The surface this binder covers on its target, a CHAD domain-containing protein from Betaproteobacteria, is mostly helical. It consists of a patch of valine, cysteine and leucine side chains bordered by lysines and arginines. The binder is a 91-residue minibinder, and every mutation below is made in it. All structures and outcomes here are computed predictions, and none comes from a laboratory measurement.

Target sequence: MPKKNEFLQIIAVQLSRLDAARTRLLNGQDAEALHDFRVALRSLRSLLPIVLKRSKRLDGRILAAWKALAQFTGPTRDAEVLLSLVGEQMSASQRAALAVTHREGLAAISAALAGPDFAQLAHISLQQCRLRIEVCGSLLLKRRIKSQAKGYENCLDQAAKNESPSLEQWHERRLTIKRLRYLSLLAAKWLPNRVNQLQIPLKQAQTAIGKLHDAELIAQFMHKQKIKKPLIRKAYKAWHKLRCLQKAEFMVLG

Starting binder sequence: MRRRRMRPEYEEEYRRVLAELRRKFREVAELAEEEPSDELMDEWERIIEDTFTTDEEYNEGELSDEELIEEIKRLIRRLRRLERKIRREME

Predicted complex (target, then binder):
């Protein structure tokens, strides 16, 4: 039986990764800092609901605060991704406007992360997780981890039955695949071999869905900007090809 | 995590019942590591969550000092019943 303190340490590592990425963001010289911050944040947000109870006032506030931070940093990351993917195909005017949005977003993120609120949220998160894990013990914690993984698997099994999902349903599948993959990577010791054997198919699905998400982001940007038909066509062709691959990969998971 | 001040006439009884709650909680936590049935583990989890709820309700003024003490006594009785059920399963 993996010990409960090992799971607390996994949470502490994600908080440490967040703080390291925060420091790099505050320094302003690391183009990968926002990406790494959001990766660590997604990892933390896959773990916290196992330990914290959304219905309780303090636990709910902690979970909501991390969610708000993910939402706050999202548009700046989207601008970053767009500039990387199609910056060369934008007009100089479009590129400059998006660069301003990105720069202003990074400044706002740095201002928010420089204050005491981040350190306080990280501290209270760790202390509340420590309390919860101590009270629950090892066996109940394992039951919660397994139950969360099973919930994600059930969601994916039900989603696989839908042969014509909407864009919103594809987005939900994407999030569920990410959550299950992060949980399986971070909590492998608590999970049955069946779940751990999904790591390769889940990574493949996550990569394909990431490309689909990028294509959707490009298409929405191009539509809003009334950009030339050839660029829209290129984005939609890439998106269609990736949707076909994802359908095949869901069959493997199912 | 207690921020609300208890009236002096209740402090001694509160300390006593809180100490008993902690003791019984530790004893049941040890038994819960002996792989009781899912039904008993669900009740263990419910007691844990009700303990957090009781603390929240008291600190928000939804429970009087006397009501808090009575809720703690009720939690102790639930823990004693759960302990007996787990031990019977182990026999």
């Amino acid at each position: 039986m993996p010990k409960k303190n090992e799971f607390l340490q996994i949470i502490a590592v994600q908080l440490s990764r967040l703080d390291a990425a925060r420091t790099r963001l505050l320094n302003g010289q690391d183009a990968e800092a926002l990406h790494d911050f959001r990766v660590a944040l997604r990892s933390l947000r896959s773990l916290l609901p196992i330990v914290l109870k959304r219905s309780k006032r303090l636990d709910g506030r902690i979970l909501a605060a991390w969610k708000a931070l993910a939402q706050f940093t999202g548009p700046t990351r989207d601008a970053e991704v767009l500039l990387s993917l199609v910056g060369e195909q934008m007009s100089a005017s479009q590129r400059a406007a998006l660069a301003v949005t990105h720069r202003e977003g990074l400044a706002a993120i740095s201002a928010a992360l420089a204050g005491p609120d981040f350190a306080q949220l990280a501290h209270i998160s760790l202390q509340q997780c420590r309390l919860r894990i101590e009270v629950c013990g090892s066996l109940l914690l394992k039951r919660r981890i397994k139950s969360q993984a099973k919930g994600y698997e059930n969601c994916l099994d039900q989603a696989a039955k839908n042969e014509s999902p909407s864009l919103e349903q594809w987005h939900e599948r994407r999030l569920t695949i990410k959550r299950l993959r992060y949980l399986s990577l971070l909590a492998a010791k608590w999970l049955p071999n069946r779940v751990n054997q999904l790591q390769i198919p889940l990574k493949q699905a996550q990569t394909a869905i990431g490309k689909l998400h990028d294509a959707e982001l490009i298409a929405q940007f191009m539509h809003k900007q009334k950009i030339k038909k050839p660029l829209i066509r290129k984005a939609y062709k890439a998106w269609h090809k990736l949707r076909c691959l994802q359908k095949a990969e869901f069959m493997v998971l199912g | 995590m207690r921020r609300r001040r208890m009236r002096p006439e209740y402090e001694e009884e509160y300390r006593r019942v809180l100490a008993e709650l902690r003791r019984k909680f530790r004893e049941v936590a040890e038994l819960a590591e002996e792989e009781p049935s899912d039904e008993l583990m669900d009740e263990w989890e419910r007691i844990i969550e009700d303990t957090f709820t009781t603390d929240e309700e008291y600190n928000e003024g939804e429970l009087s000092d006397e009501e808090l003490i009575e809720e703690i006594k009720r939690l102790i009785r639930r823990l004693r019943r759960l302990e007996r059920k787990i031990r019977r399963e182990m026999e």

In the starting model, the binder's Phe25, in helix 1, and Ile48, in helix 2, rest on target Val135. Helix 2 also sets Met41 and Phe52 against target leucines and turns a row of acidic side chains toward the positive charges.

What happens on changing alanine 29 to isoleucine, in helix 1?

The mutation is predicted to be beneficial, and this candidate becomes the best design so far. Ala29 has no lasting contact, whereas Ile29 reaches target Val135, Cys136 and Gly137. Binder Trp44 gains a hydrogen bond to the target's Val135 backbone and contact with its Leu140, and binder Ile48 meets target Cys136, although binder Glu33 lets go of target Ser138 and Leu139. The larger, branched side chain probably fills space that alanine leaves empty.

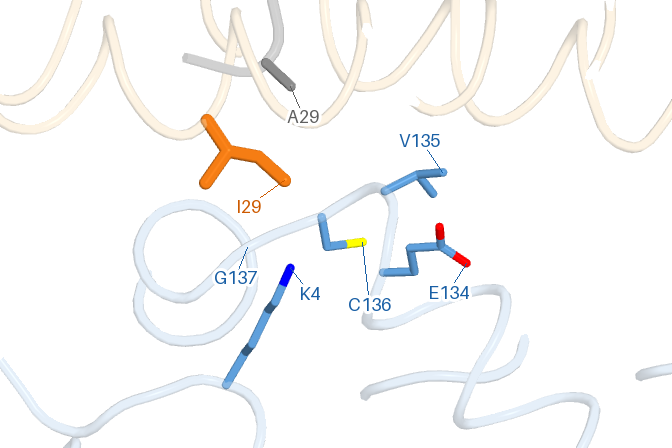
Alanine 29 to isoleucine near target Val135, Cys136 and Gly137, with the old side chain gray, the new one orange and target residues blue. Throughout, dashed lines are the polar contacts of just the one model drawn; the text counts only contacts that most of the models share.

What about arginine 3 to alanine together with glutamate 45 to valine?

The pair is expected to hurt badly, and the binder can no longer be placed reliably on the target. Its loop residue Arg3 has no steady contact to lose, but Glu45, in helix 2, lies against target Leu140 and forms a salt bridge with target Arg144. Removing that negative charge is the likelier cause, though neither mutation is tested alone.

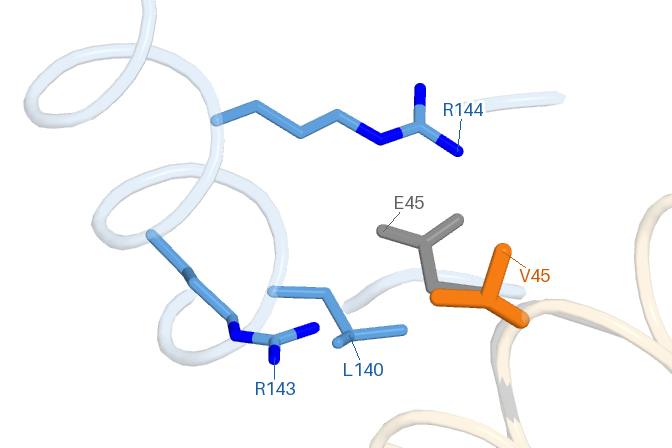
Glutamate 45 to valine, overlaid on the earlier design's pose, with target Leu140, Arg143 and Arg144.

How does the design respond to methionine 41 to leucine plus phenylalanine 52 to tyrosine, both in helix 2?

The modelled interface deteriorates sharply. Leu41 keeps target Leu140 and Arg143 but loses Leu139. Tyr52 leaves target Leu131, picks up Lys53 and Val135, and hydrogen-bonds to the target's Arg132 backbone. Binder Trp44 also loses its backbone hydrogen bond. Accommodating the new hydroxyl may shift the surrounding fit, but this candidate cannot separate the two mutations.

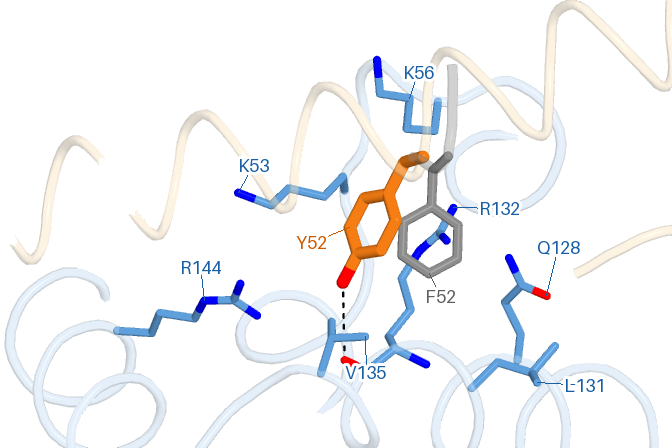
Phenylalanine 52 to tyrosine among target Lys53, Lys56, Leu131, Arg132 and Val135.

What comes of glutamate 35 to phenylalanine with glutamate 49 to aspartate?

This combination is predicted to be strongly deleterious. Binder loop position 35 touches target Leu139 with either side chain. In helix 2, however, Glu49 forms salt bridges with target Lys56, Arg132 and Arg144, while Asp49 pairs with target Lys53 instead. Aspartate keeps the charge but is a carbon shorter, so lost reach is a plausible explanation.

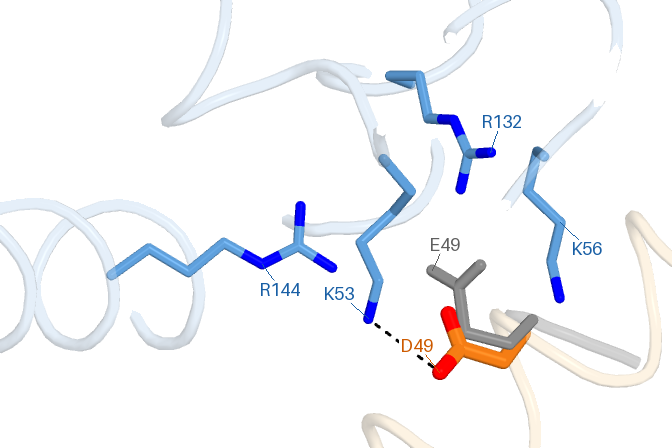
Glutamate 49 to aspartate beside target Lys53, Lys56, Arg132 and Arg144.

And if the mutations are isoleucine 29 to alanine and arginine 46 to alanine?

Together they are expected to hurt a great deal. Binder position 46, in helix 2, has no stable contact before or after. Ala29 gives up target Val135, Cys136 and Gly137, and the binder's Trp44 and Ile48 lose their added contacts while Glu33 regains its old ones. This mirrors the first candidate and points to the missing isoleucine, without excluding a role for Arg46.

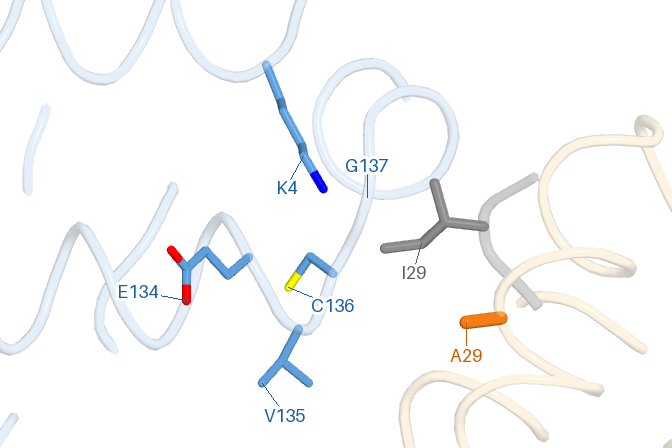
Isoleucine 29 to alanine next to target Val135, Cys136 and Gly137.

What does glutamate 56 to arginine do, further along helix 2?

It is predicted to be highly deleterious, leaving no trustworthy model of the complex. Binder Glu56 lies against target Lys56 and Arg57 and hydrogen-bonds to the latter's backbone. Arginine would bring a positive charge to these positive neighbors, so repulsion is a likely reason.

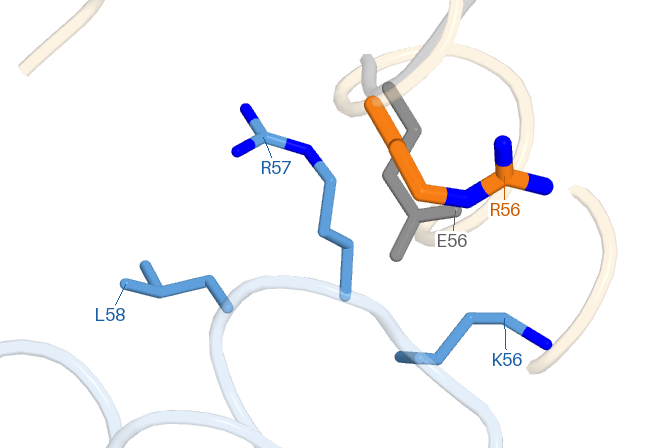
Glutamate 56 to arginine, overlaid on the earlier design's pose, with target Lys56, Arg57 and Leu58.

How does glutamate 49 to methionine fare alongside phenylalanine 52 to tyrosine?

The modelled interface deteriorates severely, to the point that the binder's position is uncertain. Methionine is long but uncharged and cannot replace Glu49's salt bridges, while tyrosine adds a polar group where Phe52 meets target Leu131. Either or both could be responsible.

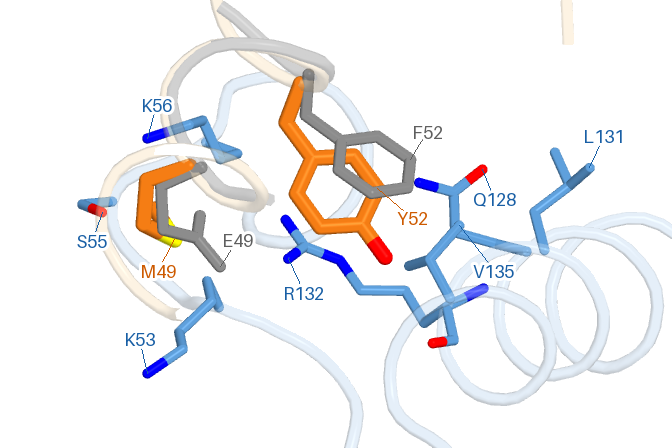
Glutamate 49 to methionine and phenylalanine 52 to tyrosine, overlaid on the earlier design's pose, with target Lys56, Leu131 and Arg132.

What is the effect of phenylalanine 25 to tyrosine with glutamate 45 to aspartate?

These mutations are expected to hurt. Tyr25 still rests on target Val135. Asp45 keeps the salt bridge to target Arg144 and adds another to Lys53, but no longer touches target Leu140. The extra charge pairing may not repay the lost packing, or the tyrosine hydroxyl may carry its own cost.

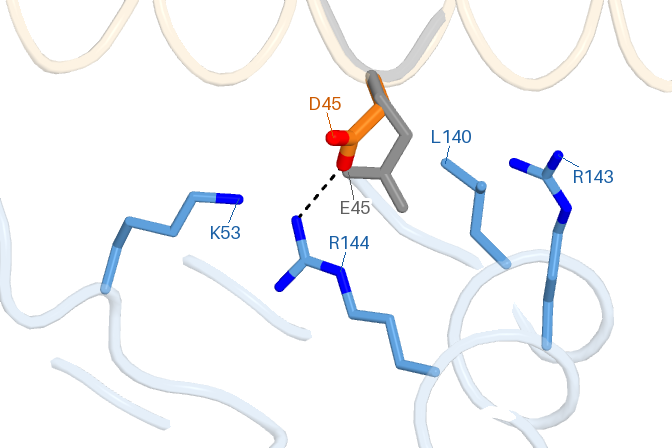
Glutamate 45 to aspartate near target Lys53, Leu140 and Arg144.

What follows from glutamate 49 to tryptophan?

The prediction is strongly deleterious, with no dependable bound arrangement. A bulky neutral ring cannot pair with target Lys56, Arg132 and Arg144 as glutamate does, and it may crowd them as well.

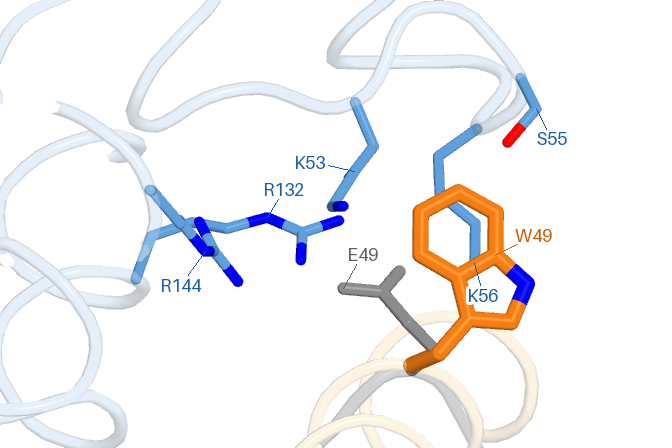
Glutamate 49 to tryptophan, overlaid on the earlier design's pose, with target Lys56, Arg132 and Arg144.

How about isoleucine 48 to tyrosine combined with phenylalanine 52 to arginine?

Both together are expected to hurt severely, and how the binder would sit becomes unclear. Its Ile48 normally covers target Val135 and Cys136, and its Phe52 lies on target Lys56, Leu131 and Arg132. Tyrosine may be too large for the first site, and arginine may be repelled at the second.

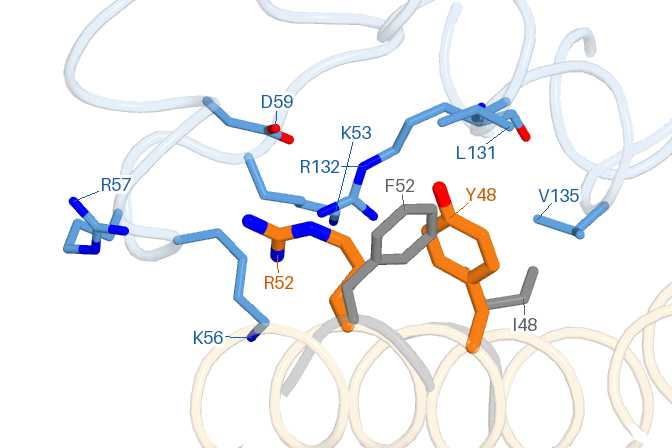
Isoleucine 48 to tyrosine and phenylalanine 52 to arginine, overlaid on the earlier design's pose, with target Lys56, Leu131, Arg132 and Val135.

What happens with methionine 41 to leucine and glutamate 56 to aspartate?

The modelled interface improves, and both mutations join Ile29 in the best design so far. Leu41 here retains methionine's contacts with target Leu139, Leu140 and Arg143. Asp56 stops leaning on target Lys56 but hydrogen-bonds to the backbone of target Leu58 as well as Arg57. Binder Arg22 gains a salt bridge to target Glu134, while binder Glu60 loses its bridge to target Arg57.

The shorter acid may suit that stretch of backbone, though neither mutation can take the credit alone. Leucine is evidently acceptable here, which suggests that tyrosine was the problem in its earlier pairing.

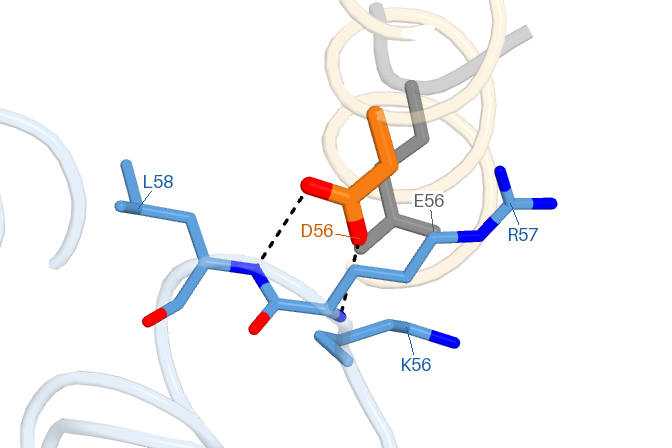
Glutamate 56 to aspartate beside target Lys56, Arg57 and Leu58.

On this new background, what does glutamate 49 to tryptophan do?

Again it is predicted to be very deleterious, and no reliable placement emerges. The same salt bridges to target Lys56, Arg132 and Arg144 are at stake, which strengthens the inference that this site needs glutamate's charge and length.

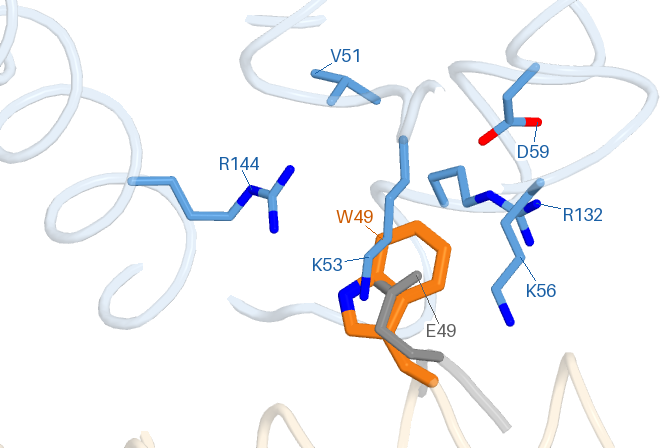
Glutamate 49 to tryptophan among target Lys53, Lys56, Arg132 and Arg144.

How does the binder take phenylalanine 25 to methionine?

Its modelled interface deteriorates markedly. Phe25 sits against target Val135, which Met25 only grazes. Binder Ile29 also loses target Cys136 and Gly137, and binder Arg22 loses its salt bridge, despite new polar contacts elsewhere. The rigid ring probably seats helix 1 in a way that a flexible chain does not.

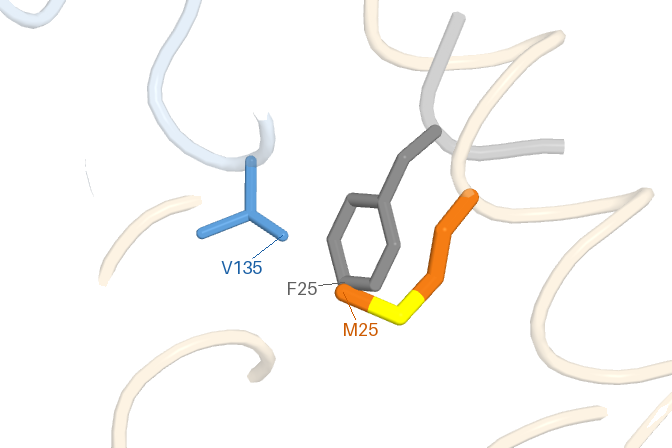
Phenylalanine 25 to methionine next to target Val135.

What about glutamate 62 to glutamine, in the loop after helix 2?

This mutation is expected to hurt. Glu62 forms a salt bridge with target Arg57, whereas the similarly sized but neutral Gln62 finds no steady partner. Among other shifts, binder Asp56 loses target Leu58 and binder Phe52 loses target Leu131. New salt bridges from the binder's Arg26 and Glu60 apparently do not compensate, so the charge may help anchor this end of the interface.

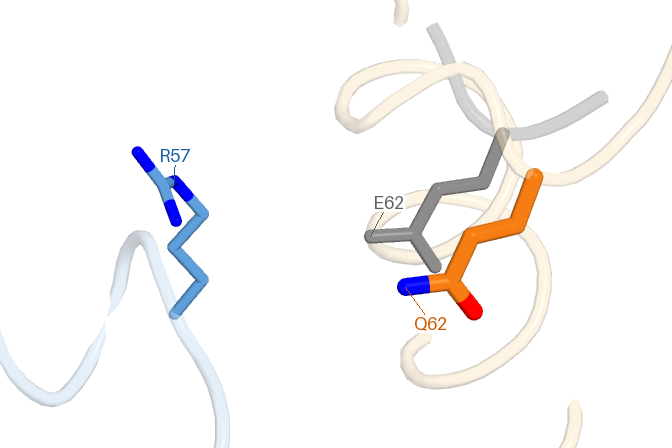
Glutamate 62 to glutamine near target Arg57.

What results from leucine 41 to glutamine plus glutamate 62 to asparagine?

The effect is predicted to be severely deleterious, and the complex cannot be modelled with confidence. Glutamine would put a polar amide against target Leu139 and Leu140, while asparagine removes the charge facing target Arg57. Both could contribute.

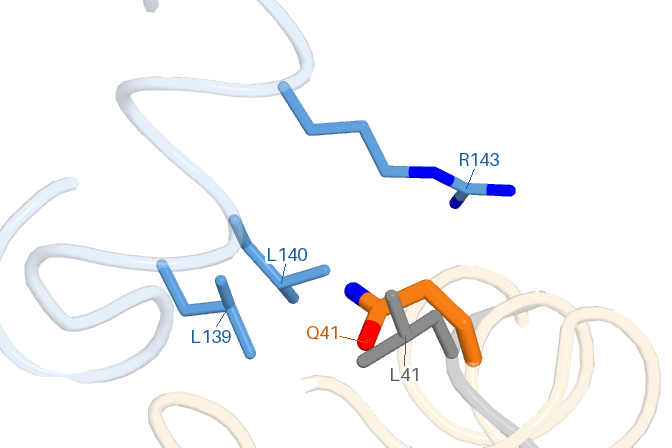
Leucine 41 to glutamine, overlaid on the earlier design's pose, with target Leu139, Leu140 and Arg143.

How do arginine 26 to lysine and glutamate 62 to aspartate fare together?

The modelled interface deteriorates, even though both charges are preserved. Arg26, in helix 1, only brushes target Glu134, and Lys26 makes no lasting contact. Asp62 loses the salt bridge to target Arg57, and binder Asp56 again loses target Leu58. Aspartate is probably too short here, although its effect is not isolated.

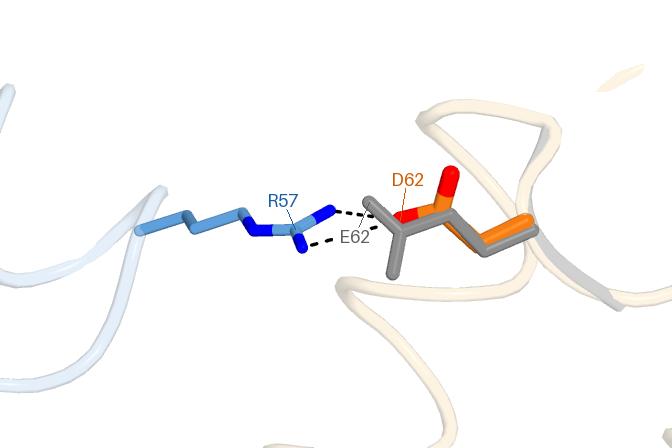
Glutamate 62 to aspartate near target Arg57.

What does alanine 32 to phenylalanine bring to helix 1?

It is expected to hurt considerably. Like alanine, the ring only skims target Leu139. Some contacts appear elsewhere, but the binder's Arg22, Ile29 and Leu41 lose target Glu134, Cys136 and Leu140, respectively. The added bulk seems to disturb its neighbors without finding a surface of its own.

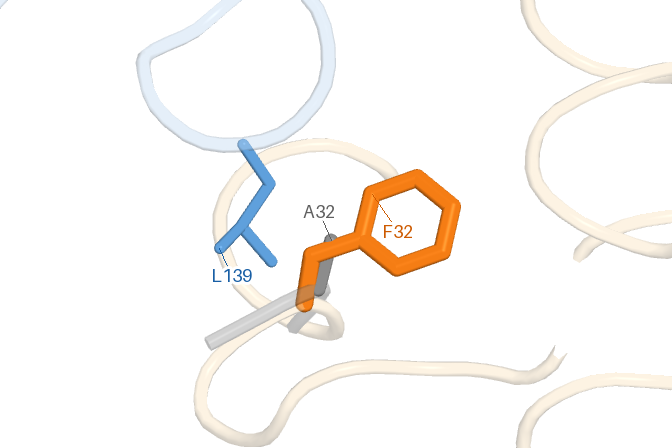
Alanine 32 to phenylalanine beside target Leu139.

Which design comes out best overall?

It is the candidate carrying alanine 29 to isoleucine, methionine 41 to leucine and glutamate 56 to aspartate. Together these are predicted to be strongly beneficial relative to the start, and the interface is modelled with confidence.

Final binder sequence: MRRRRMRPEYEEEYRRVLAELRRKFREVIELAEEEPSDELLDEWERIIEDTFTTDDEYNEGELSDEELIEEIKRLIRRLRRLERKIRREME

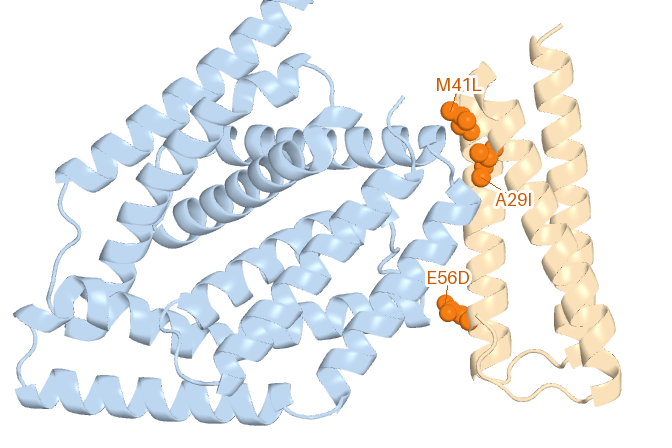
The whole final complex, with the target pale blue, the binder pale orange and the side chains that differ from the start as orange spheres.

What does this target want from a binder?

The predictions favor closely fitted nonpolar side chains over the target's patch from Leu131 to Leu140. On the binder, that means phenylalanine at 25 and isoleucine at 29, each supported by a single mutation. Contacts and paired mutations also suggest leucine or methionine at 41, isoleucine at 48 and phenylalanine at 52, while the case for Trp44 rests on contacts alone.

Around that patch, they favor acids of suitable length: binder Glu45 for target Arg144, binder Glu49 for target Lys56, Arg132 and Arg144, binder Asp56 for the backbone of target Arg57 and Leu58, and binder Glu62 for the side chain of target Arg57. They weigh against neutralizing or reversing these charges, shortening these glutamates, adding polar groups to the nonpolar contacts, and placing a bulky ring at binder position 32.